The target was D,D-heptose 1,7-bisphosphate phosphatase from Campylobacterota, an enzyme of bacterial heptose biosynthesis.

Target sequence: MIKALFLDRDGVINEDFGYVYKEENFKFMDDVFEVLRYYQNLGYELFIITNQSGIARGYYTKDEFLNLTKFMLNELEKEQIYIKKVYFCPHSPDDNCSCRKPKPGMILKAKDEFDIDLKKSIFFGDKISDMGAGKAAGVGDLYLINSKLNPQHNTYFKTFKNILQTIPNS

The site combined a polar, positively charged patch around target residues Y19, S53, R57 and R100 with a more hydrophobic surface that included P102, I128, M131 and L144. The binder was a 64-residue miniprotein.

Starting design: MSPREKLEEGLRARGRSEDEVERGMAAFLETVRKFGYSDINDLELDEEPEADNVTLIEMLLPAQ

In silico complex, binder last:
Amino acid sequence: MIKALFLDRDGVINEDFGYVYKEENFKFMDDVFEVLRYYQNLGYELFIITNQSGIARGYYTKDEFLNLTKFMLNELEKEQIYIKKVYFCPHSPDDNCSCRKPKPGMILKAKDEFDIDLKKSIFFGDKISDMGAGKAAGVGDLYLINSKLNPQHNTYFKTFKNILQTIPNS
Amino acid sequence: MSPREKLEEGLRARGRSEDEVERGMAAFLETVRKFGYSDINDLELDEEPEADNVTLIEMLLPAQ
């Protein structure tokens, strides 16, 4: 079994400008490369779990999403960061699908595909719905990244202002 | 409408009873407080976060 770091894309990896599908609007969050390398070096496999309702809304196509994803993965690889797989949900909230967070469907699919030990895994997200998906799937640690909240570190639920705060003194 | 009222209306629109709305909102408040929110009304609920949080609240209700 492997341990995973599950990552939301928008608001965790890149700045969430809303319906980001073009390279010119894709800006990596501060410190993201350092933080992801840290977890990689601890033996976490990296997975992206992202809601992409812009596809259902017709704001961009699946191919445009995949092209941006290829760009992002290439840039991450230049920084020695290797994403094992990207899971995305193309549906709107009204489509009542099984994959859109806070439902756990994408996480559970990753677990079955890669034999992931969810209890040893972490989920980084910036929304309560991300935490809901992680909790419903049984992910061991749930990290909410929100610059407007004071950090809170109970046994299971942790809040950080930014992802850099999740690692020791850098 | 306040974020709390939006979520309550969302639950009713999905056919939830007033008892389910009351229990779901209480469980949701407990959940968001664990992450450092003081109140449900501190959430930013544009259209998609509102719908997603209604789904999450339904997931917090006990199995029937």

The binder's third helix presented E48 and D52 to the charged patch and laid T55, L56 and M59 against target P102. Binder V32 and F35 in the second helix, with Y37 in the next loop, gathered around target I128.

All structures and outcomes described here were computed, and none was measured in an experiment. Each variant was compared with the reference, meaning the best design up to that point.

## Variant 1: F35Y

F35Y was predicted to bind worse than the starting design. Binder F35 had nestled against target I128, M131, L144 and F157, with a backbone hydrogen bond to T159. Tyrosine lost the links to L144 and T159, suggesting that its extra hydroxyl changed how the ring sat on this hydrophobic surface.

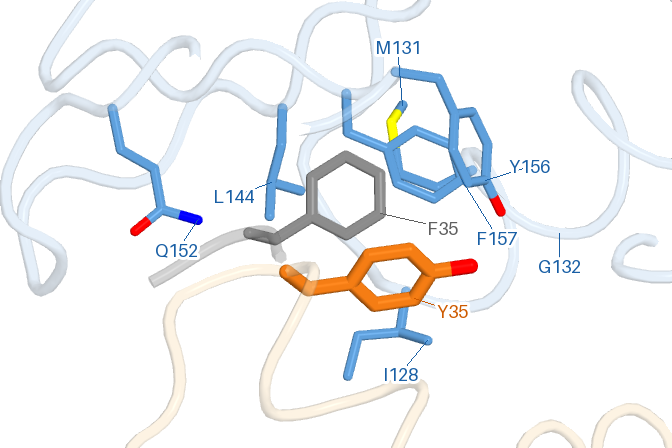
F35Y, with the old side chain in gray, the new one in orange, and target residues including I128, M131, L144 and F157 in blue. Here and below, any dashes link polar atoms that lie close in one sampled model; the discussion ignores those that don't recur across predictions.

## Variant 2: K34L/E44Q

The calculation disfavored K34L/E44Q. In the second helix, binder K34 had touched target F157 and made a backbone hydrogen bond to Q152, whereas leucine only grazed Q152 and N154. In the loop, neutral glutamine gave up binder E44's salt bridge to target K148. Either loss could have been responsible.

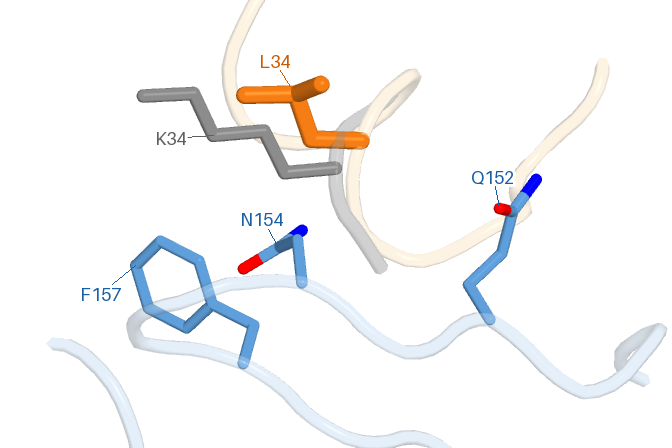
K34L beside target Q152, N154 and F157.

## Variant 3: L43W

L43W came out far behind in the prediction. The loop leucine had only brushed target I128. Tryptophan made fuller contact, but the binder shifted, and its second helix lost backbone hydrogen bonds to target Q152. The large ring probably could not fit without displacing its neighbors.

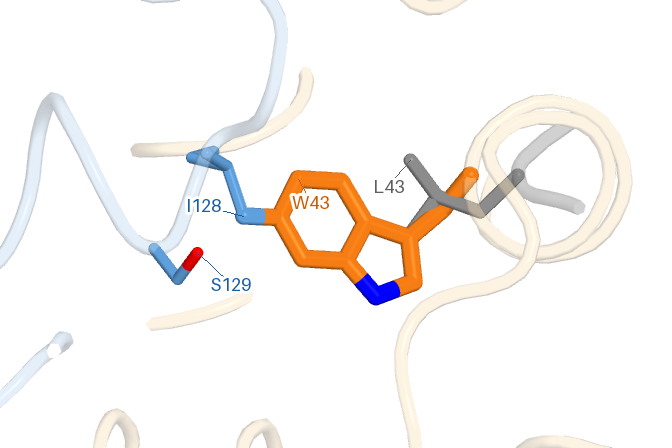
L43W next to target I128 and S129.

## Variant 4: V32D

V32D was predicted to bind much worse. Valine in the second helix had rested on target I128, while aspartate found no stable partner and the binder moved. A carboxylate is costly to strip of water, which likely made it a poor neighbor for isoleucine.

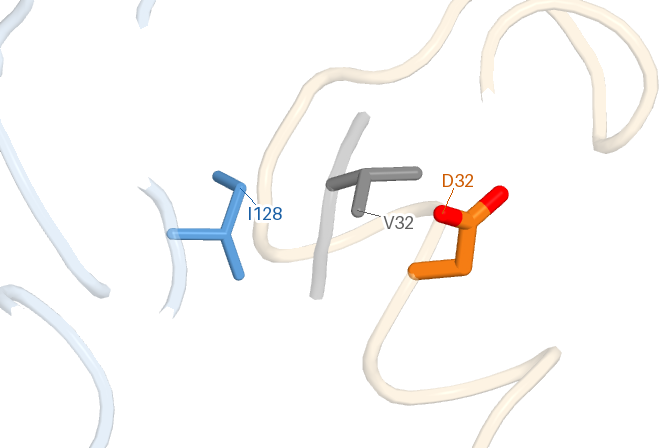
V32D with target I128.

## Variant 5: D52S

The calculation strongly disfavored D52S. From the third helix, binder D52 had formed a salt bridge with target R100 and touched P102. Serine still hydrogen-bonded to R100, but offered no charge and lost the P102 contact. A neutral hydrogen bond was apparently a poor replacement for the ion pair.

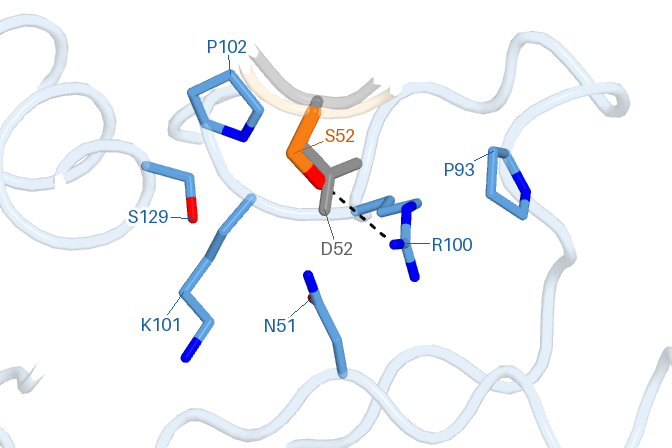
D52S among target residues including R100, K101 and P102.

## Variant 6: K34F/A51F

K34F/A51F fell far behind the reference in the prediction. Binder F34 lay against target N154 and F157 but lacked the backbone hydrogen bond to Q152. In the third helix, F51 met target P93, just as alanine had. Binder F35 also lost its backbone bond to target T159. The added bulk may have disturbed the fit, though neither substitution was tested alone.

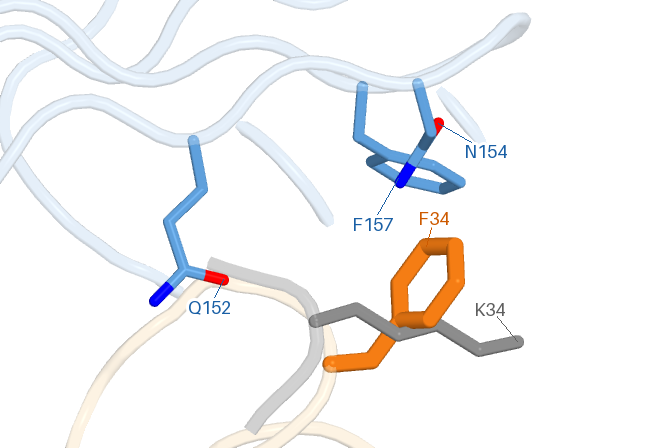
K34F near target Q152, N154 and F157.

## Variant 7: K34I/L56W

Predicted binding was worse with K34I/L56W. Binder I34 kept a backbone hydrogen bond to target Q152 and touched N154 and Y156 as well as F157. In the third helix, W56 met the same target residues as leucine: P102, I128 and G132. Elsewhere, hydrogen bonds to target T159 and N146 disappeared, so the pair may have cost more across the interface than it added locally.

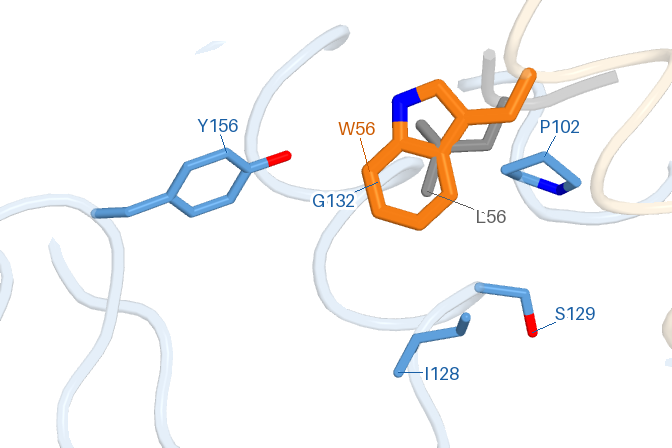
L56W with target residues including P102, I128 and G132.

## Variant 8: E48V

E48V was heavily disfavored by the calculation. Binder E48 had formed salt bridges with target R57 and R100, hydrogen-bonded to Y19 and S53, and leaned on P93. Valine, short and nonpolar, touched only target K127. Losing that polar network was the likely cause.

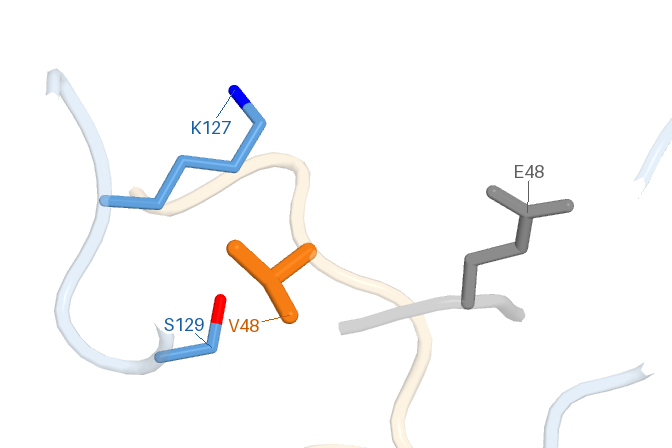
E48V near target K127 and S129, with the old binder laid onto the new pose.

## Variant 9: V32L/L56E

V32L/L56E was predicted to bind far worse. Binder V32 had contacted target I128, and binder L56 had sat against target P102, I128 and G132. The variant could not be placed reliably, leaving no new contacts to interpret. Burying a charge at position 56 was a plausible problem, but the larger side chain at 32 may have contributed.

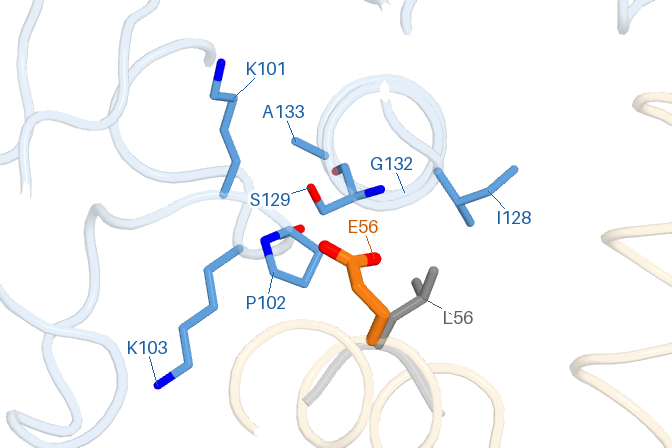
L56E laid onto the earlier design's pose, near target P102, I128 and G132.

## Variant 10: E44W

With E44W, the design came out far behind in the prediction. The loop's salt bridge to target K148 vanished, tryptophan found no lasting contact, and binder V32 and Y37 both left target I128. The ring seemingly disturbed nearby packing while offering nothing in place of the charge.

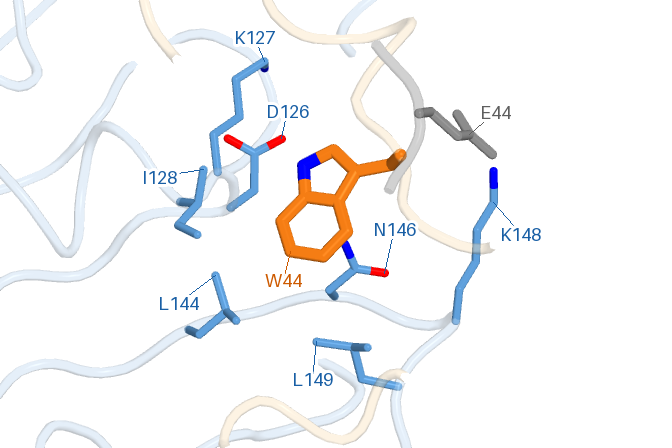
E44W with target residues including I128, N146 and K148.

## Variant 11: E48K

The calculation disfavored E48K. Glutamate's salt bridges and hydrogen bonds gave way to a positive charge close to target R57, again suggesting that this patch suited an acid. The contacts did not explain why reversing the charge cost less than introducing valine.

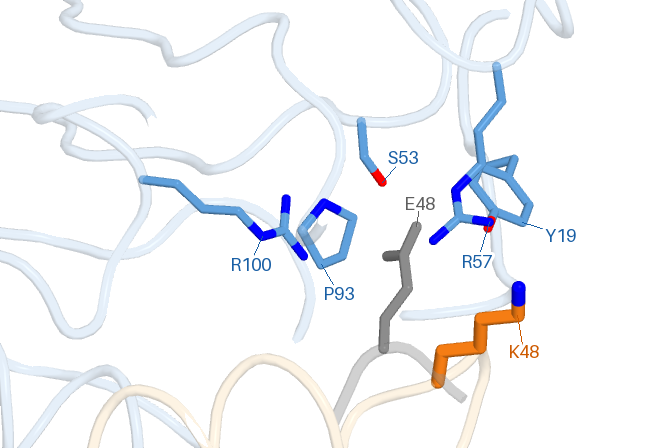
E48K among target Y19, S53, R57, P93 and R100.

## Variant 12: P49D

P49D was predicted to bind better and became the reference. Proline in the third helix had made no consistent target contact, whereas aspartate lay against target K127 and formed a salt bridge with it. That pairing probably helped, and removing a proline may also have eased the helix.

The second helix lost its backbone hydrogen bonds to target Q152, as it had in many disfavored variants. Their loss alone was therefore unlikely to explain those earlier results.

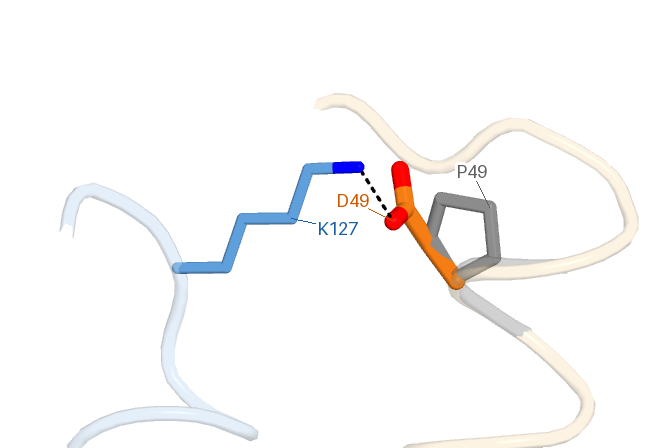
P49D beside target K127.

## Variant 13: F35Y/P62A

Added to P49D, F35Y/P62A came out ahead in the prediction, and both substitutions were carried forward. In the reference, binder F35 had touched target I128, M131, L142 and Y156, while tyrosine touched I128, M131 and L144. Binder position 62, in the third helix, had no persistent target contact as either proline or alanine.

Alanine generally suits a helix better, so the gain may have come through the binder's own fold. Tyrosine, disfavored in the starting design, might also have fitted differently once D49 was present. This variant could not separate those possibilities.

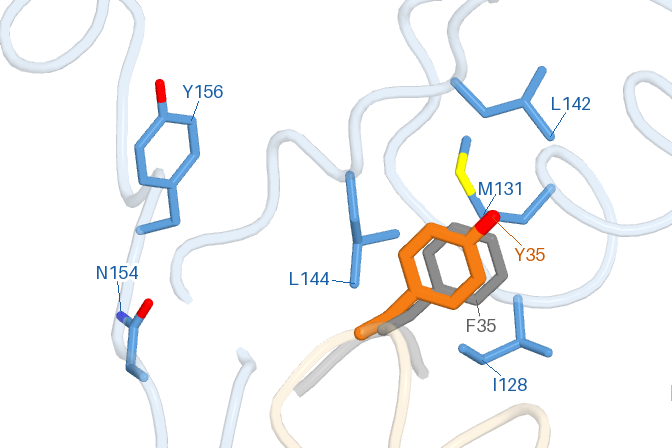
F35Y with target residues including I128, M131, L142 and L144.

## Variant 14: Y35F/S38A

Y35F/S38A came out about level in the prediction, so the reference was kept. Binder F35 retained target I128 and M131 and exchanged L144 for L142, while loop position 38 engaged the target neither before nor after. Unless the substitutions offset each other, the hydroxyl at 35 mattered little in this background.

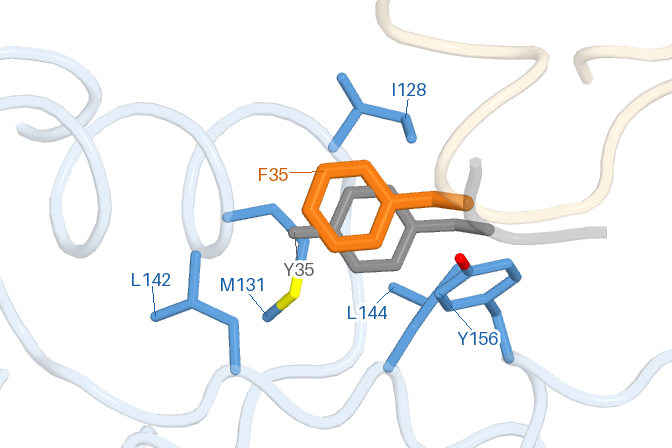
Y35F among target I128, M131, L142, L144 and Y156.

## Variant 15: L56K

Predicted binding was much worse with L56K. Leucine had covered target P102, I128 and G132, and with lysine the binder had no dependable placement. This echoed the variant containing L56E and suggested, now from a single substitution, that this nonpolar spot tolerated charge poorly.

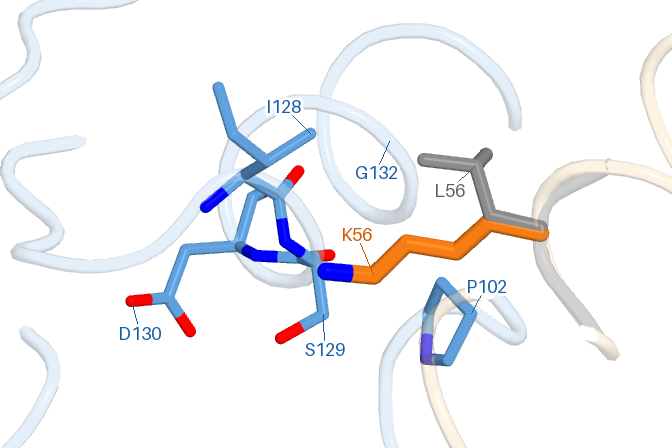
L56K laid onto the earlier design's pose, near target P102, I128 and G132.

## Variant 16: D42H/D49Q

D42H/D49Q was disfavored by the calculation. Binder loop position 42 had no regular target partner with either residue. Binder Q49 still touched target K127 but lost the salt bridge, and binder L56 slipped away from target I128 and G132. This was consistent with a useful charge at 49, although an effect of D42H could not be excluded.

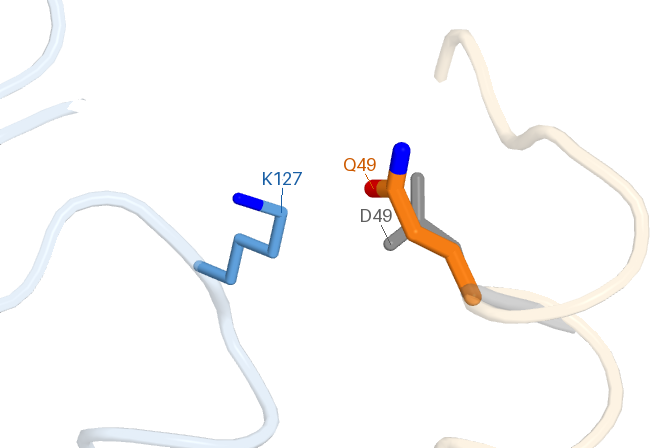
D49Q beside target K127.

## Variant 17: L43R

L43R ended up far behind in the prediction. Leucine had skimmed target I128, and arginine only skimmed target D126, so the contacts explained little. Since tryptophan had also fared badly here, leucine may have helped hold the binder's loop in shape.

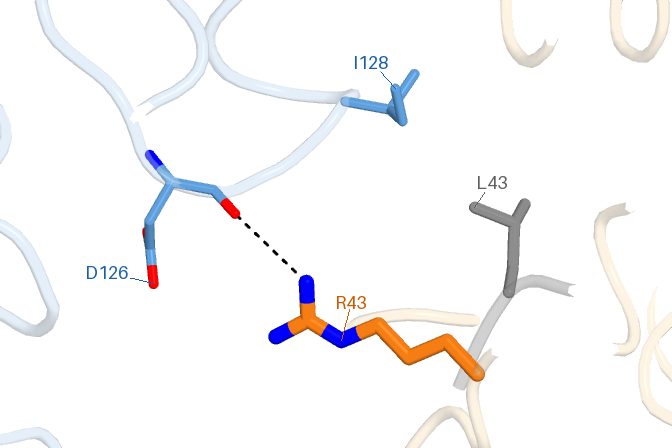
L43R near target D126 and I128.

## The resulting design and what the target wants

The best design was variant 13, carrying F35Y/P49D/P62A. It was predicted to bind far better than the start, and its interface was modelled with confidence.

Final design: MSPREKLEEGLRARGRSEDEVERGMAAFLETVRKYGYSDINDLELDEEDEADNVTLIEMLLAAQ

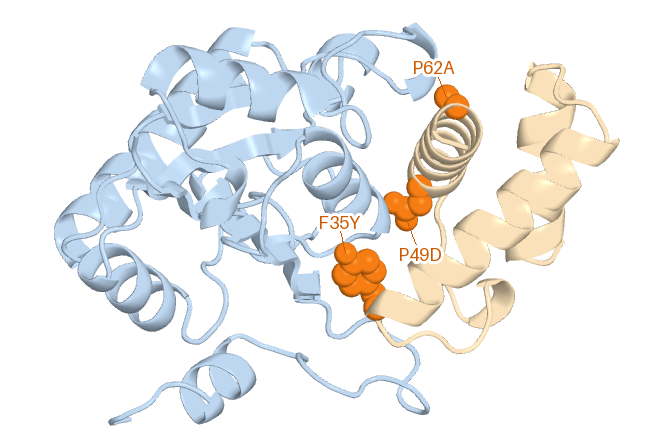
The final complex, with the target in pale blue, the binder in pale orange and the side chains changed by F35Y/P49D/P62A as orange spheres.

The predictions favored acidic side chains on the binder's third helix, facing the target's positive charges. Binder E48 paired with target R57 and R100 while hydrogen-bonding to Y19 and S53, binder D52 paired with target R100, and binder D49 reached target K127. Every variant that removed one of these acids fell behind. So did those replacing binder E44, although its salt bridge was absent from the final interface.

Beside the charges, the predictions favored a well-fitted hydrophobic face. Binder F28, V32, Y35, Y37 and L56 surrounded target I128, while binder T55 and M59 covered target P102 and K103. The preferred choices were valine at 32, leucine at 56 and an aromatic ring at 35, where phenylalanine and tyrosine appeared comparable in the final background. Alanine at 62 accompanied a gain without engaging the target.

The changes to avoid, by these calculations, were charges at binder positions 32 and 56, valine or lysine at 48, and tryptophan or arginine in place of L43. Variants adding large aromatics at 34, 44, 51 or 56 were also disfavored, though only the one at 44 was tested alone.